Reshaping a minibinder against pyridoxamine 5'-phosphate oxidase

The target is pyridoxamine 5'-phosphate oxidase from Heliobacterium, or possibly one domain of it.

Target sequence: MKEAIEFLNAHKTGCFATVENGKPRVRPWAFMLEDGGKFWFCTANNKDVYRQLKENPHMEFTSWEVFTIFRISGEVKFSQDIEMKKKILEENPGLKSLYGANDPVFEIFYLEHGNISFAGKTYEF

Starting minibinder, 67 residues: GRVMSEENYRLFDELREEFPEVDFLKFYVMLINYYDVDGDPGSLTEEQVETFISMLKDAQKSIDANR

Predicted starting complex, target first:
Amino acid sequence: MKEAIEFLNAHKTGCFATVENGKPRVRPWAFMLEDGGKFWFCTANNKDVYRQLKENPHMEFTSWEVFTIFRISGEVKFSQDIEMKKKILEENPGLKSLYGANDPVFEIFYLEHGNISFAGKTYEF
Amino acid sequence: GRVMSEENYRLFDELREEFPEVDFLKFYVMLINYYDVDGDPGSLTEEQVETFISMLKDAQKSIDANR
């Protein structure tokens, strides 16, 4: 699993799938960071993705390079942790042009449990 | 129109060359999601392009500071 996380950190841009009324939704998305076994993402609470995840927390994210494919899936949880919001902004500094850590619309969410698929193996975490 | 679209595409090529260390695609994806736009650079407003340039400059500053 260490190699899968290294790949994810090198390939943070991919596609993010959610569920809306039993149907798939997908769009380009960016992974933020892994910390303490949690895989973090962000959004704003006025976006379709936020509403979709609040109604159904199941997601999948995929990124790839040429023939190498990474997938992660599970049920997300939202967090109000201001220190984690600050860390996400610090590790993704271009994001500061869009959001401040205290912006009420800025939402962070994470996977703590789920499945990773990488290099022909599946990891449950 | 089409001329403006080509100008934005050329600008983005220049920005990509100016900031080769920055994860260009990641910050572009963050931008289009923030503005709820379809991701065609030719359709971005001047304000949206200026925001993107600011994102790239902030990312470069962080890279320079951590050298």
């Amino acid at each position: 699993m260490k190699e899968a996380i290294e790949f994810l950190n090198a390939h943070k841009t991919g596609c993010f799938a959610t569920v809306e009324n039993g149907k798939p939704r997908v769009r380009p998305w960016a992974f933020m960071l892994e910390d303490g076994g949690k895989f973090w993402f962000c959004t704003a609470n006025n976006k379709d993705v936020y509403r979709q995840l609040k109604e159904n927390p199941h997601m999948e994210f995929t990124s790839w390079e040429v023939f190498t494919i990474f997938r992660i899936s599970g049920e997300v949880k939202f967090s109000q942790d201001i220190e984690m919001k600050k860390k996400i902004l610090e590790e993704n500094p271009g994001l500061k042009s869009l959001y401040g850590a205290n912006d009420p619309v800025f939402e962070i969410f994470y996977l703590e449990h789920g499945n990773i698929s990488f290099a022909g193996k599946t990891y449950e975490f | 129109g089409r001329v403006m679209s080509e100008e934005n595409y050329r600008l983005f090529d220049e920005l990509r060359e100016e900031f080769p260390e920055v994860d260009f695609l990641k910050f572009y994806v963050m931008l289009i999601n923030y503005y709820d736009v379809d991701g065609d650079p030719g359709s971005l407003t001047e304000e949206q392009v200026e925001t993107f340039i600011s994102m790239l400059k902030d990312a470069q500053k962080s890279i320079d500071a951590n050298r």

The target's site combines strand residues, including Thr13, Pro28, Trp29, Ala30 and Met32, with a helical stretch from Pro93 to Leu98 and two loop lysines, Lys12 and Lys47. The binder's second helix spans the strands and the helical stretch, while its third helix lies against the latter.

All structures and binding outcomes here are computed, not measured. Each round mutates the reference, meaning the best design so far.

Round 1. In the binder's second helix, Lys26 lies against target Lys12 and hydrogen-bonds to target Thr13 and Asn92, while Asn33 bonds to the backbone of target Pro28 and touches Trp29. Does the Lys26Glu and Asn33Leu variant show enhanced affinity over the reference?

Prediction: No, greatly diminished. No reliable bound arrangement emerges. Leucine cannot make asparagine's hydrogen bond, which may contribute, but either mutation could be responsible.

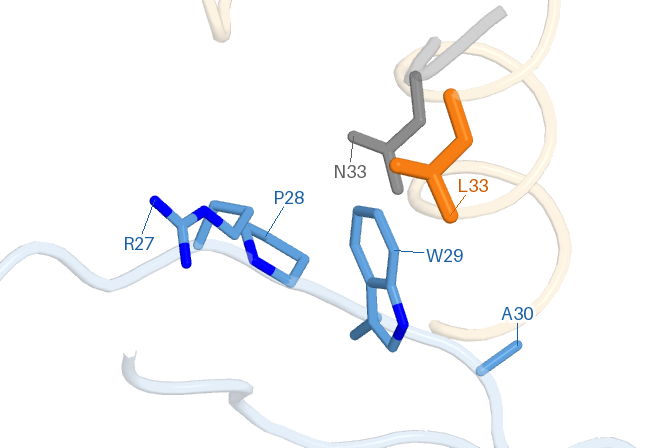
Asn33Leu, overlaid on the earlier design's pose, with the old side chain gray, the new one orange and target Arg27 to Ala30 blue. The close-ups each come from a single predicted structure, whose polar contacts are dashed; the text counts only contacts that most of the models share.

Round 2. Binder Met30 nestles among target Ala30, Met32, Asn92 and Leu95, and binder Tyr34 meets target Lys47, Leu98 and Tyr99. In the computational model, do Met30Gln and Tyr34Val tighten or loosen the complex?

Prediction: They loosen it sharply. The binder's placement becomes uncertain. Adding polarity at one hydrophobic contact while shrinking another probably undermines the packing.

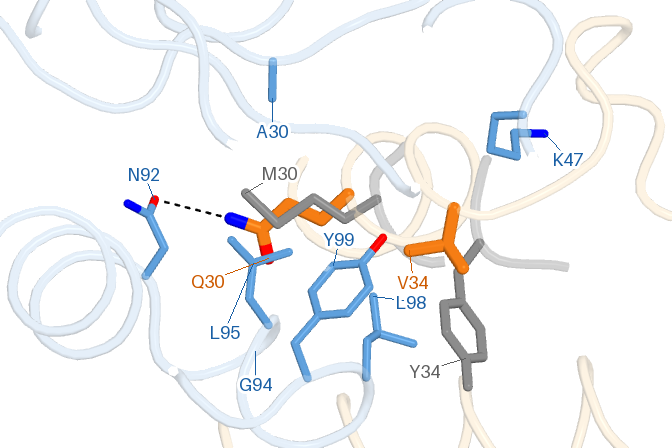
Met30Gln and Tyr34Val, with target Ala30, Leu95, Leu98 and Tyr99.

Round 3. Binder Val29 rests on target Thr13, Pro28 and Trp29, while Thr51, in the third helix, grazes target Ser97 and Leu98. How would Val29Tyr and Thr51Glu change the interaction?

Prediction: They would weaken it. Tyrosine keeps valine's partners and glutamate makes fuller contact, but binder Lys26 loses its backbone hydrogen bond to target Thr13. The larger residues may nudge the binder out of position.

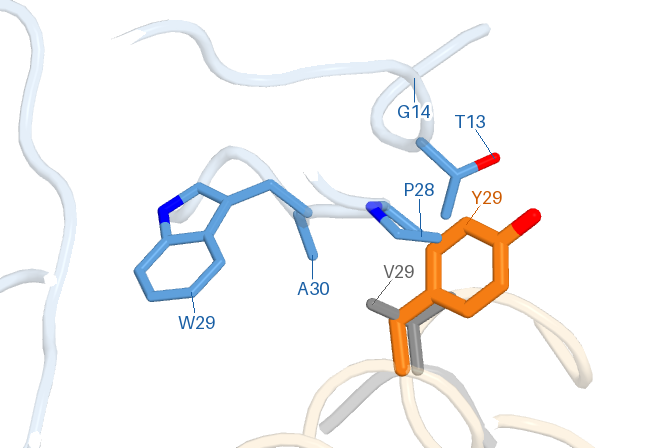
Val29Tyr beside target Thr13, Pro28 and Trp29.

Round 4. Asp36, in a binder loop, forms a salt bridge with target Lys47. Is the Asp36Trp variant worse at binding than the reference?

Prediction: Yes, far worse. Tryptophan hardly reaches the lysine, and hydrogen bonds to target Thr13 and Ser97 disappear. Bulk seems a poor substitute for a charge pair.

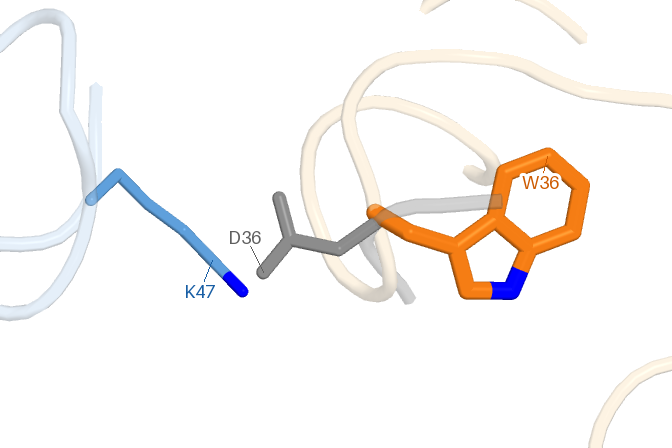
Asp36Trp beside target Lys47.

Round 5. Binder Val29 sits on the target's strands, and binder Met55 covers target Gly94 and Leu98. Does the Val29Leu and Met55Phe variant show enhanced affinity?

Prediction: No, much diminished. The model cannot settle the binder on the target. Both replacements are hydrophobic, so shape may be the problem at either position.

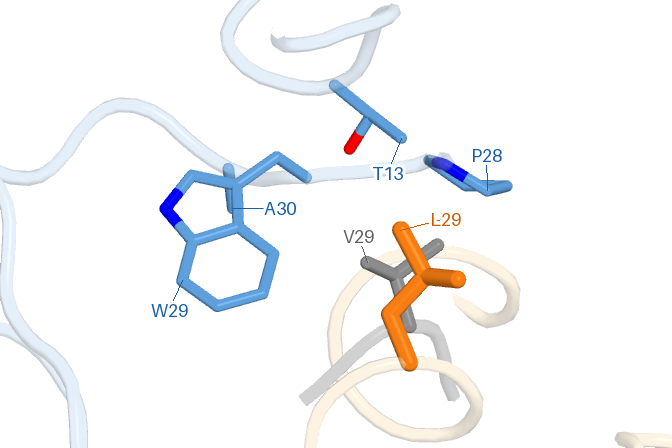
Val29Leu with target Thr13, Pro28 and Trp29.

Round 6. Binder Leu25 touches target Thr13, and binder Asn33 bonds to the target's Pro28 backbone. Do Leu25Val and Asn33Met tighten or loosen the modelled complex?

Prediction: They loosen it. Valine still meets Thr13, and methionine lies across target Arg27, Pro28 and Trp29. The hydrogen bonds to Pro28 and Thr13 vanish, which may outweigh a new one from binder Met55 to target Ser97.

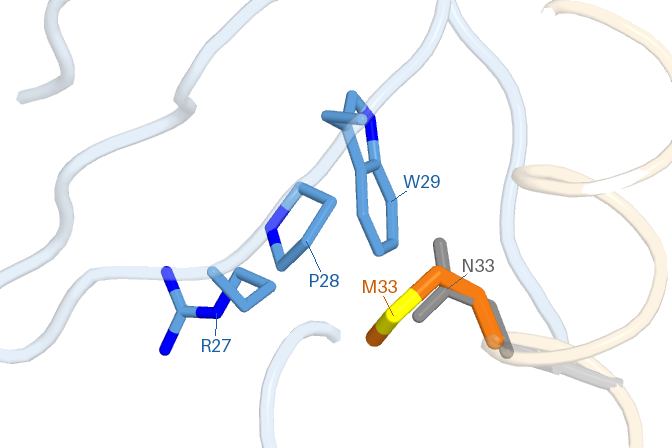
Asn33Met with target Arg27, Pro28 and Trp29.

Round 7. Binder Asp36 pairs with target Lys47. How would Asp36Tyr change the interaction?

Prediction: It would weaken it. Tyrosine only brushes the lysine. With other contacts intact, the missing salt bridge is the likely cause.

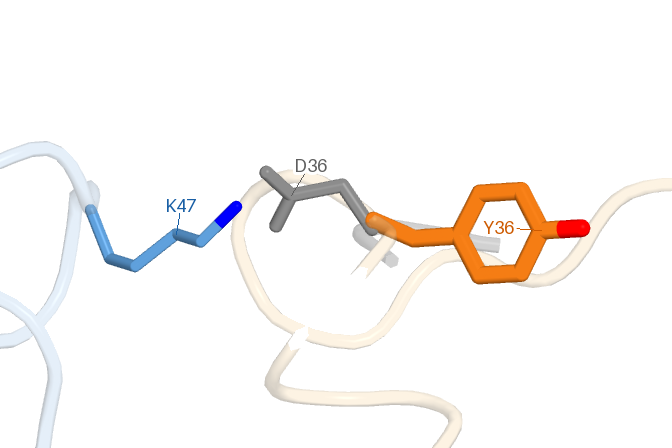
Asp36Tyr beside target Lys47.

Round 8. Ala59, in the binder's third helix, scarcely reaches target Pro93 and Gly94. Is the Ala59Val variant worse at binding than the reference?

Prediction: Yes, worse. Valine's contact is just as marginal. Binder Met55 picks up target Ser97, but the backbone bond to target Thr13 is lost. Branching close to the backbone may disturb how the helix sits.

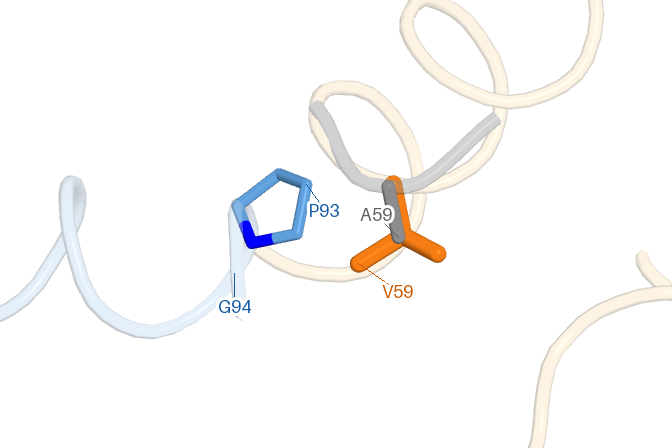
Ala59Val near target Pro93 and Gly94.

Round 9. Binder Ala59 again starts at the fringe of target Pro93 and Gly94. Does the Ala59Glu variant show enhanced affinity?

Prediction: Yes, enhanced, and it becomes the reference. Glutamate lies against both residues and hydrogen-bonds to the Gly94 backbone, although binder Met30 leaves target Asn92. The first turn of a helix exposes backbone NH groups and carries partial positive charge, which probably suits a carboxylate.

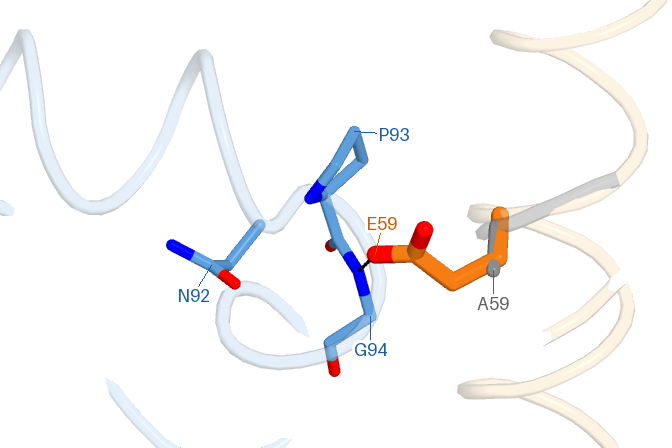
Ala59Glu with target Asn92, Pro93 and Gly94.

Round 10. Binder Asn33 bonds to target Pro28, and binder Tyr34 leans on target Leu98 and Tyr99. In the model, do Asn33Phe and Tyr34Asp tighten or loosen the complex?

Prediction: They loosen it greatly. Phenylalanine meets target Trp29, Thr43 and Lys47, while aspartate keeps tyrosine's partners and adds a hydrogen bond to Tyr99. Losing both the Pro28 bond and binder Asp36's salt bridge plausibly costs more than these contacts return.

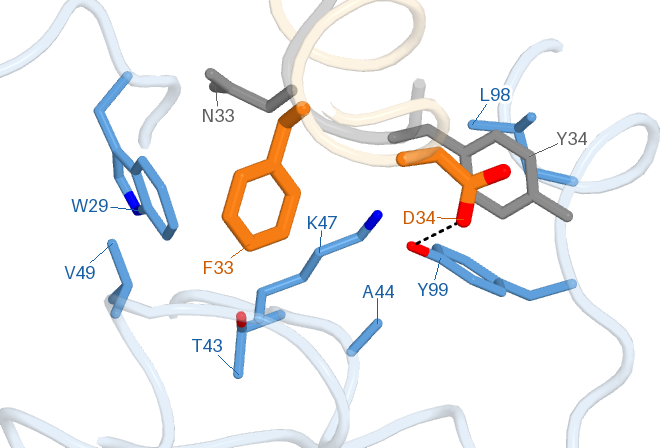
Asn33Phe and Tyr34Asp among target Trp29, Thr43, Lys47, Leu98 and Tyr99.

Round 11. Binder Glu59 accepts a hydrogen bond from target Gly94. How would Glu59Arg change the interaction?

Prediction: It would weaken it severely. Arginine merely skims target Pro93, the bond is gone, and binder Met30 loses target Ala30 and Met32. A positive side chain that donates hydrogen bonds appears mismatched to the start of a helix.

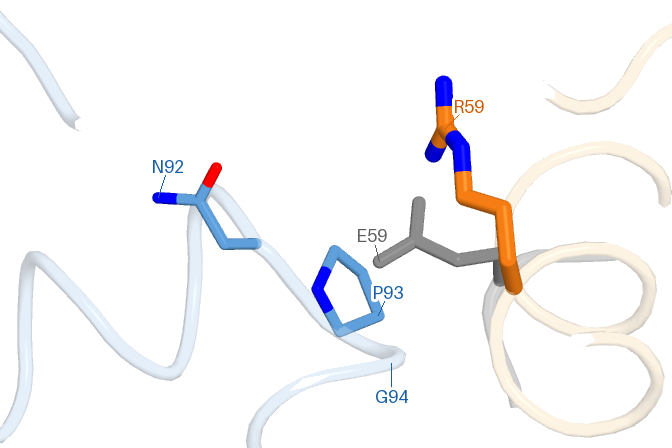
Glu59Arg near target Asn92, Pro93 and Gly94.

Round 12. Binder Tyr34 contacts target Lys47, Leu98 and Tyr99, and binder Asp58 now rests on target Pro93. Is the Tyr34Trp and Asp58Val variant worse at binding than the reference?

Prediction: Yes, worse. Tryptophan adds target Ala44 and Val105, and valine adds target Gly94, but binder Glu59 no longer fits closely against that glycine. The new contacts may come at the expense of a more useful one.

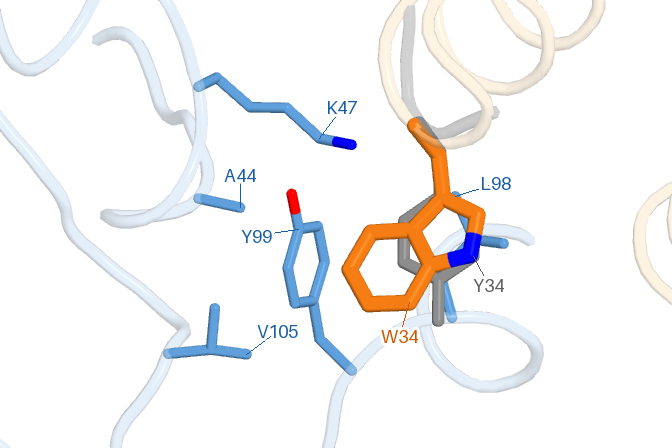
Tyr34Trp among target Ala44, Lys47, Leu98, Tyr99 and Val105.

Round 13. Leu31, in the binder's second helix, makes only glancing contact with target Leu98. Does the Leu31Glu variant show enhanced affinity?

Prediction: No, diminished. The contacts are unchanged and do not explain the result. A charge here might unsettle the binder's own fold.

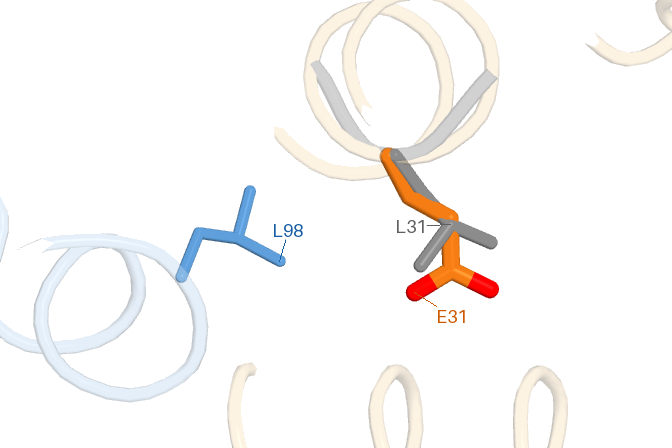
Leu31Glu near target Leu98.

Round 14. Binder Asp36 pairs with target Lys47, and binder Met55 covers target Gly94 and Leu98. Do Asp36Glu and Met55Gly tighten or loosen the modelled complex?

Prediction: They loosen it a great deal. Glutamate touches Lys47 without a salt bridge and approaches the like charge of target Asp48. Glycine gives up Leu98, and binder Ser54 loses its bond to target Ser97. Repulsion and lost packing could both contribute.

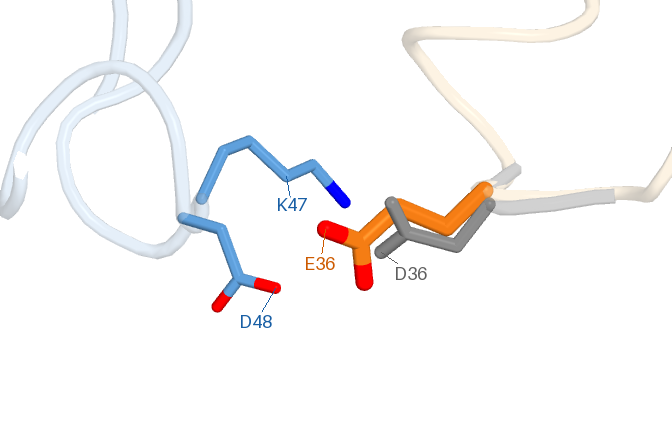
Asp36Glu with target Lys47 and Asp48.

Round 15. Binder Met30 sits among target Ala30, Met32 and Leu95, and binder Glu59 bonds to target Gly94. How would Met30Ala and Glu59Leu change the interaction?

Prediction: They would weaken it drastically. No dependable binding geometry remains. Alanine is probably too short for the hydrophobic patch, and leucine's side chain cannot accept a hydrogen bond, but their effects are not separated.

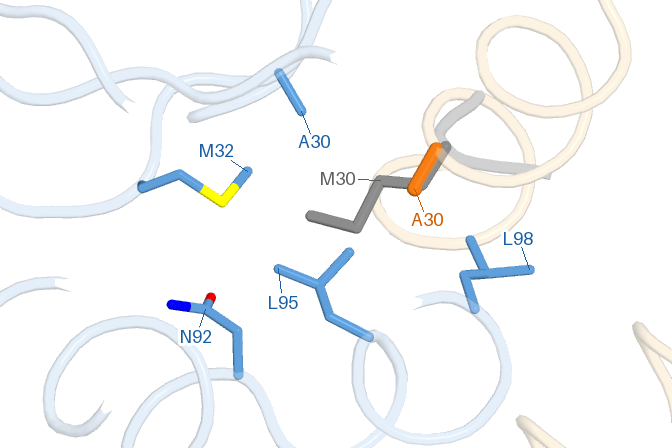
Met30Ala with target Ala30, Met32 and Leu95.

Round 16. Binder Glu59 lies against target Pro93 and bonds to Gly94. Is the Glu59Phe variant worse at binding than the reference?

Prediction: Yes, far worse. The ring touches only Pro93, while binder Ser54 and Asp58 lose their contacts with target Ser97 and Pro93. Together with valine and arginine, this suggests that the position rewards a hydrogen-bond acceptor more than size.

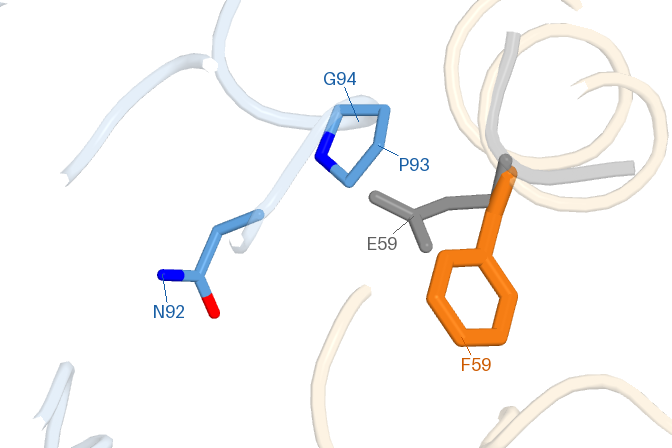
Glu59Phe beside target Asn92, Pro93 and Gly94.

Round 17. Binder Leu25 touches target Thr13, and binder Asp58 touches target Pro93. Does the Leu25Glu and Asp58Leu variant show enhanced affinity?

Prediction: Yes, enhanced, and both mutations join Glu59 in the reference. Glu25 keeps the Thr13 contact, Leu58 spreads across target Pro93, Gly94 and Lys96, and binder Met55 gains a backbone bond to target Ser97. Broader packing is a plausible reason, though the glutamate may also help.

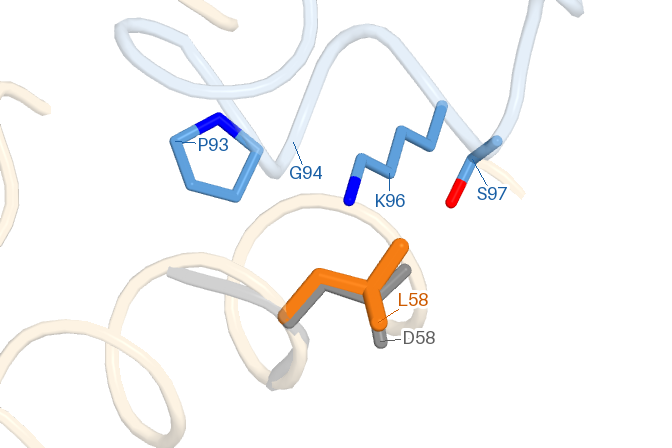
Asp58Leu with target Pro93, Gly94, Lys96 and Ser97.

Round 18. Binder Lys26 sits near the like charge of target Lys12 and bonds to target Thr13 and Asn92, while binder Asn33 engages target Pro28 and Trp29. In the model, do Lys26Glu and Asn33Trp tighten or loosen the complex?

Prediction: They loosen it sharply. Glutamate forms a salt bridge with Lys12 but drops the Asn92 bond. Tryptophan keeps the Pro28 bond and adds target Arg27 and Lys47, yet binder Val29 and Asp36 lose packing against Thr13 and Lys47. The new charge pair apparently cannot offset these losses.

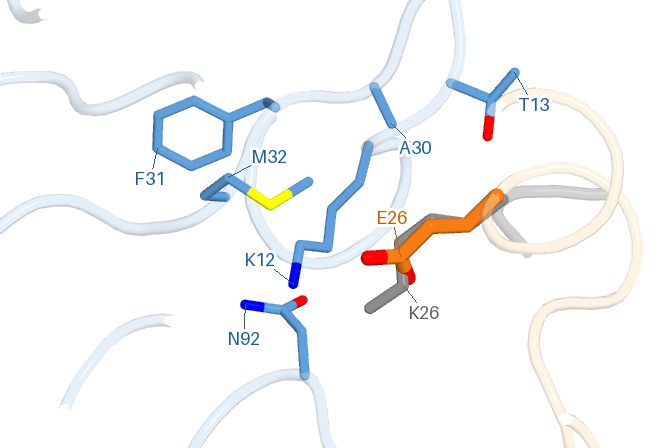
Lys26Glu with target Lys12, Thr13 and Asn92.

Round 19. Binder Phe27 now lies on target Asn92 and Gly94, and binder Met30 on target Ala30, Met32 and Leu95. How would Phe27Leu and Met30Leu change the interaction?

Prediction: They would strengthen it, and both are kept. Leu30 retains methionine's partners, while Leu27 only grazes Gly94. Binder Val29 leaves target Thr13, and binder Met55 loses its bond to target Ser97, so the contacts do not explain the gain. Leucine's lower flexibility than methionine may play a part.

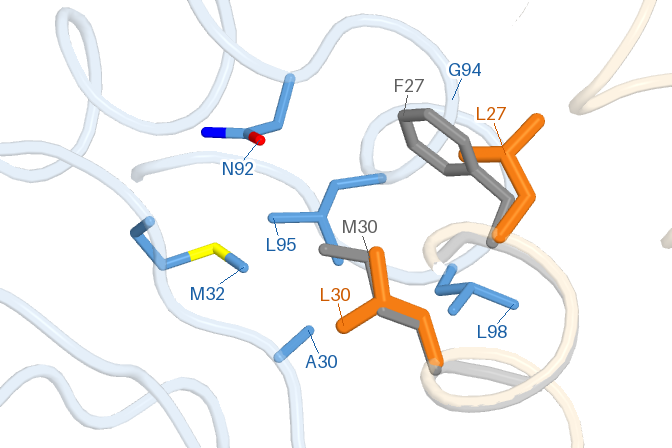
Met30Leu and Phe27Leu with target Ala30, Met32, Asn92, Gly94 and Leu95.

The best design overall carries Leu25Glu, Phe27Leu, Met30Leu, Asp58Leu and Ala59Glu. It is predicted to bind far better than the start, and its interface is modelled with confidence.

Final sequence: GRVMSEENYRLFDELREEFPEVDFEKLYVLLINYYDVDGDPGSLTEEQVETFISMLKLEQKSIDANR

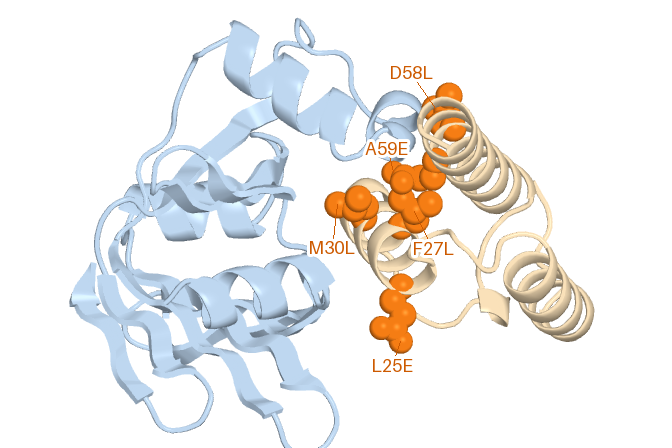
The final complex, with the target pale blue, the binder pale orange and side chains that differ from the start as orange spheres.

The predictions favor a binder with closely fitted hydrophobic residues flanked by specific polar contacts. On the second helix, that means Val29 against target Pro28 and Trp29, Leu30 against target Ala30, Met32 and Leu95, and Tyr34 against target Leu98 and Tyr99. Binder Lys26 supplies hydrogen bonds to target Thr13 and Asn92, and binder Asn33 to the target's Pro28 backbone. On the third helix, Met55 and Leu58 cover the target's helical stretch. These positions, like binder Glu25 and Leu27, change only in pairs, so their individual preferences remain tentative.

The clearest predicted preferences come from single mutations: a short acidic side chain at binder position 36 to pair with target Lys47, and glutamate at binder position 59 to meet the backbone of target Gly94. The predictions disfavor aromatic rings at either position, valine or arginine at 59, and glutamate at binder position 31. The paired mutations also caution against cutting back binder residues 30, 34 and 55 or enlarging 29 and 33, even where extra bulk brings extra contacts.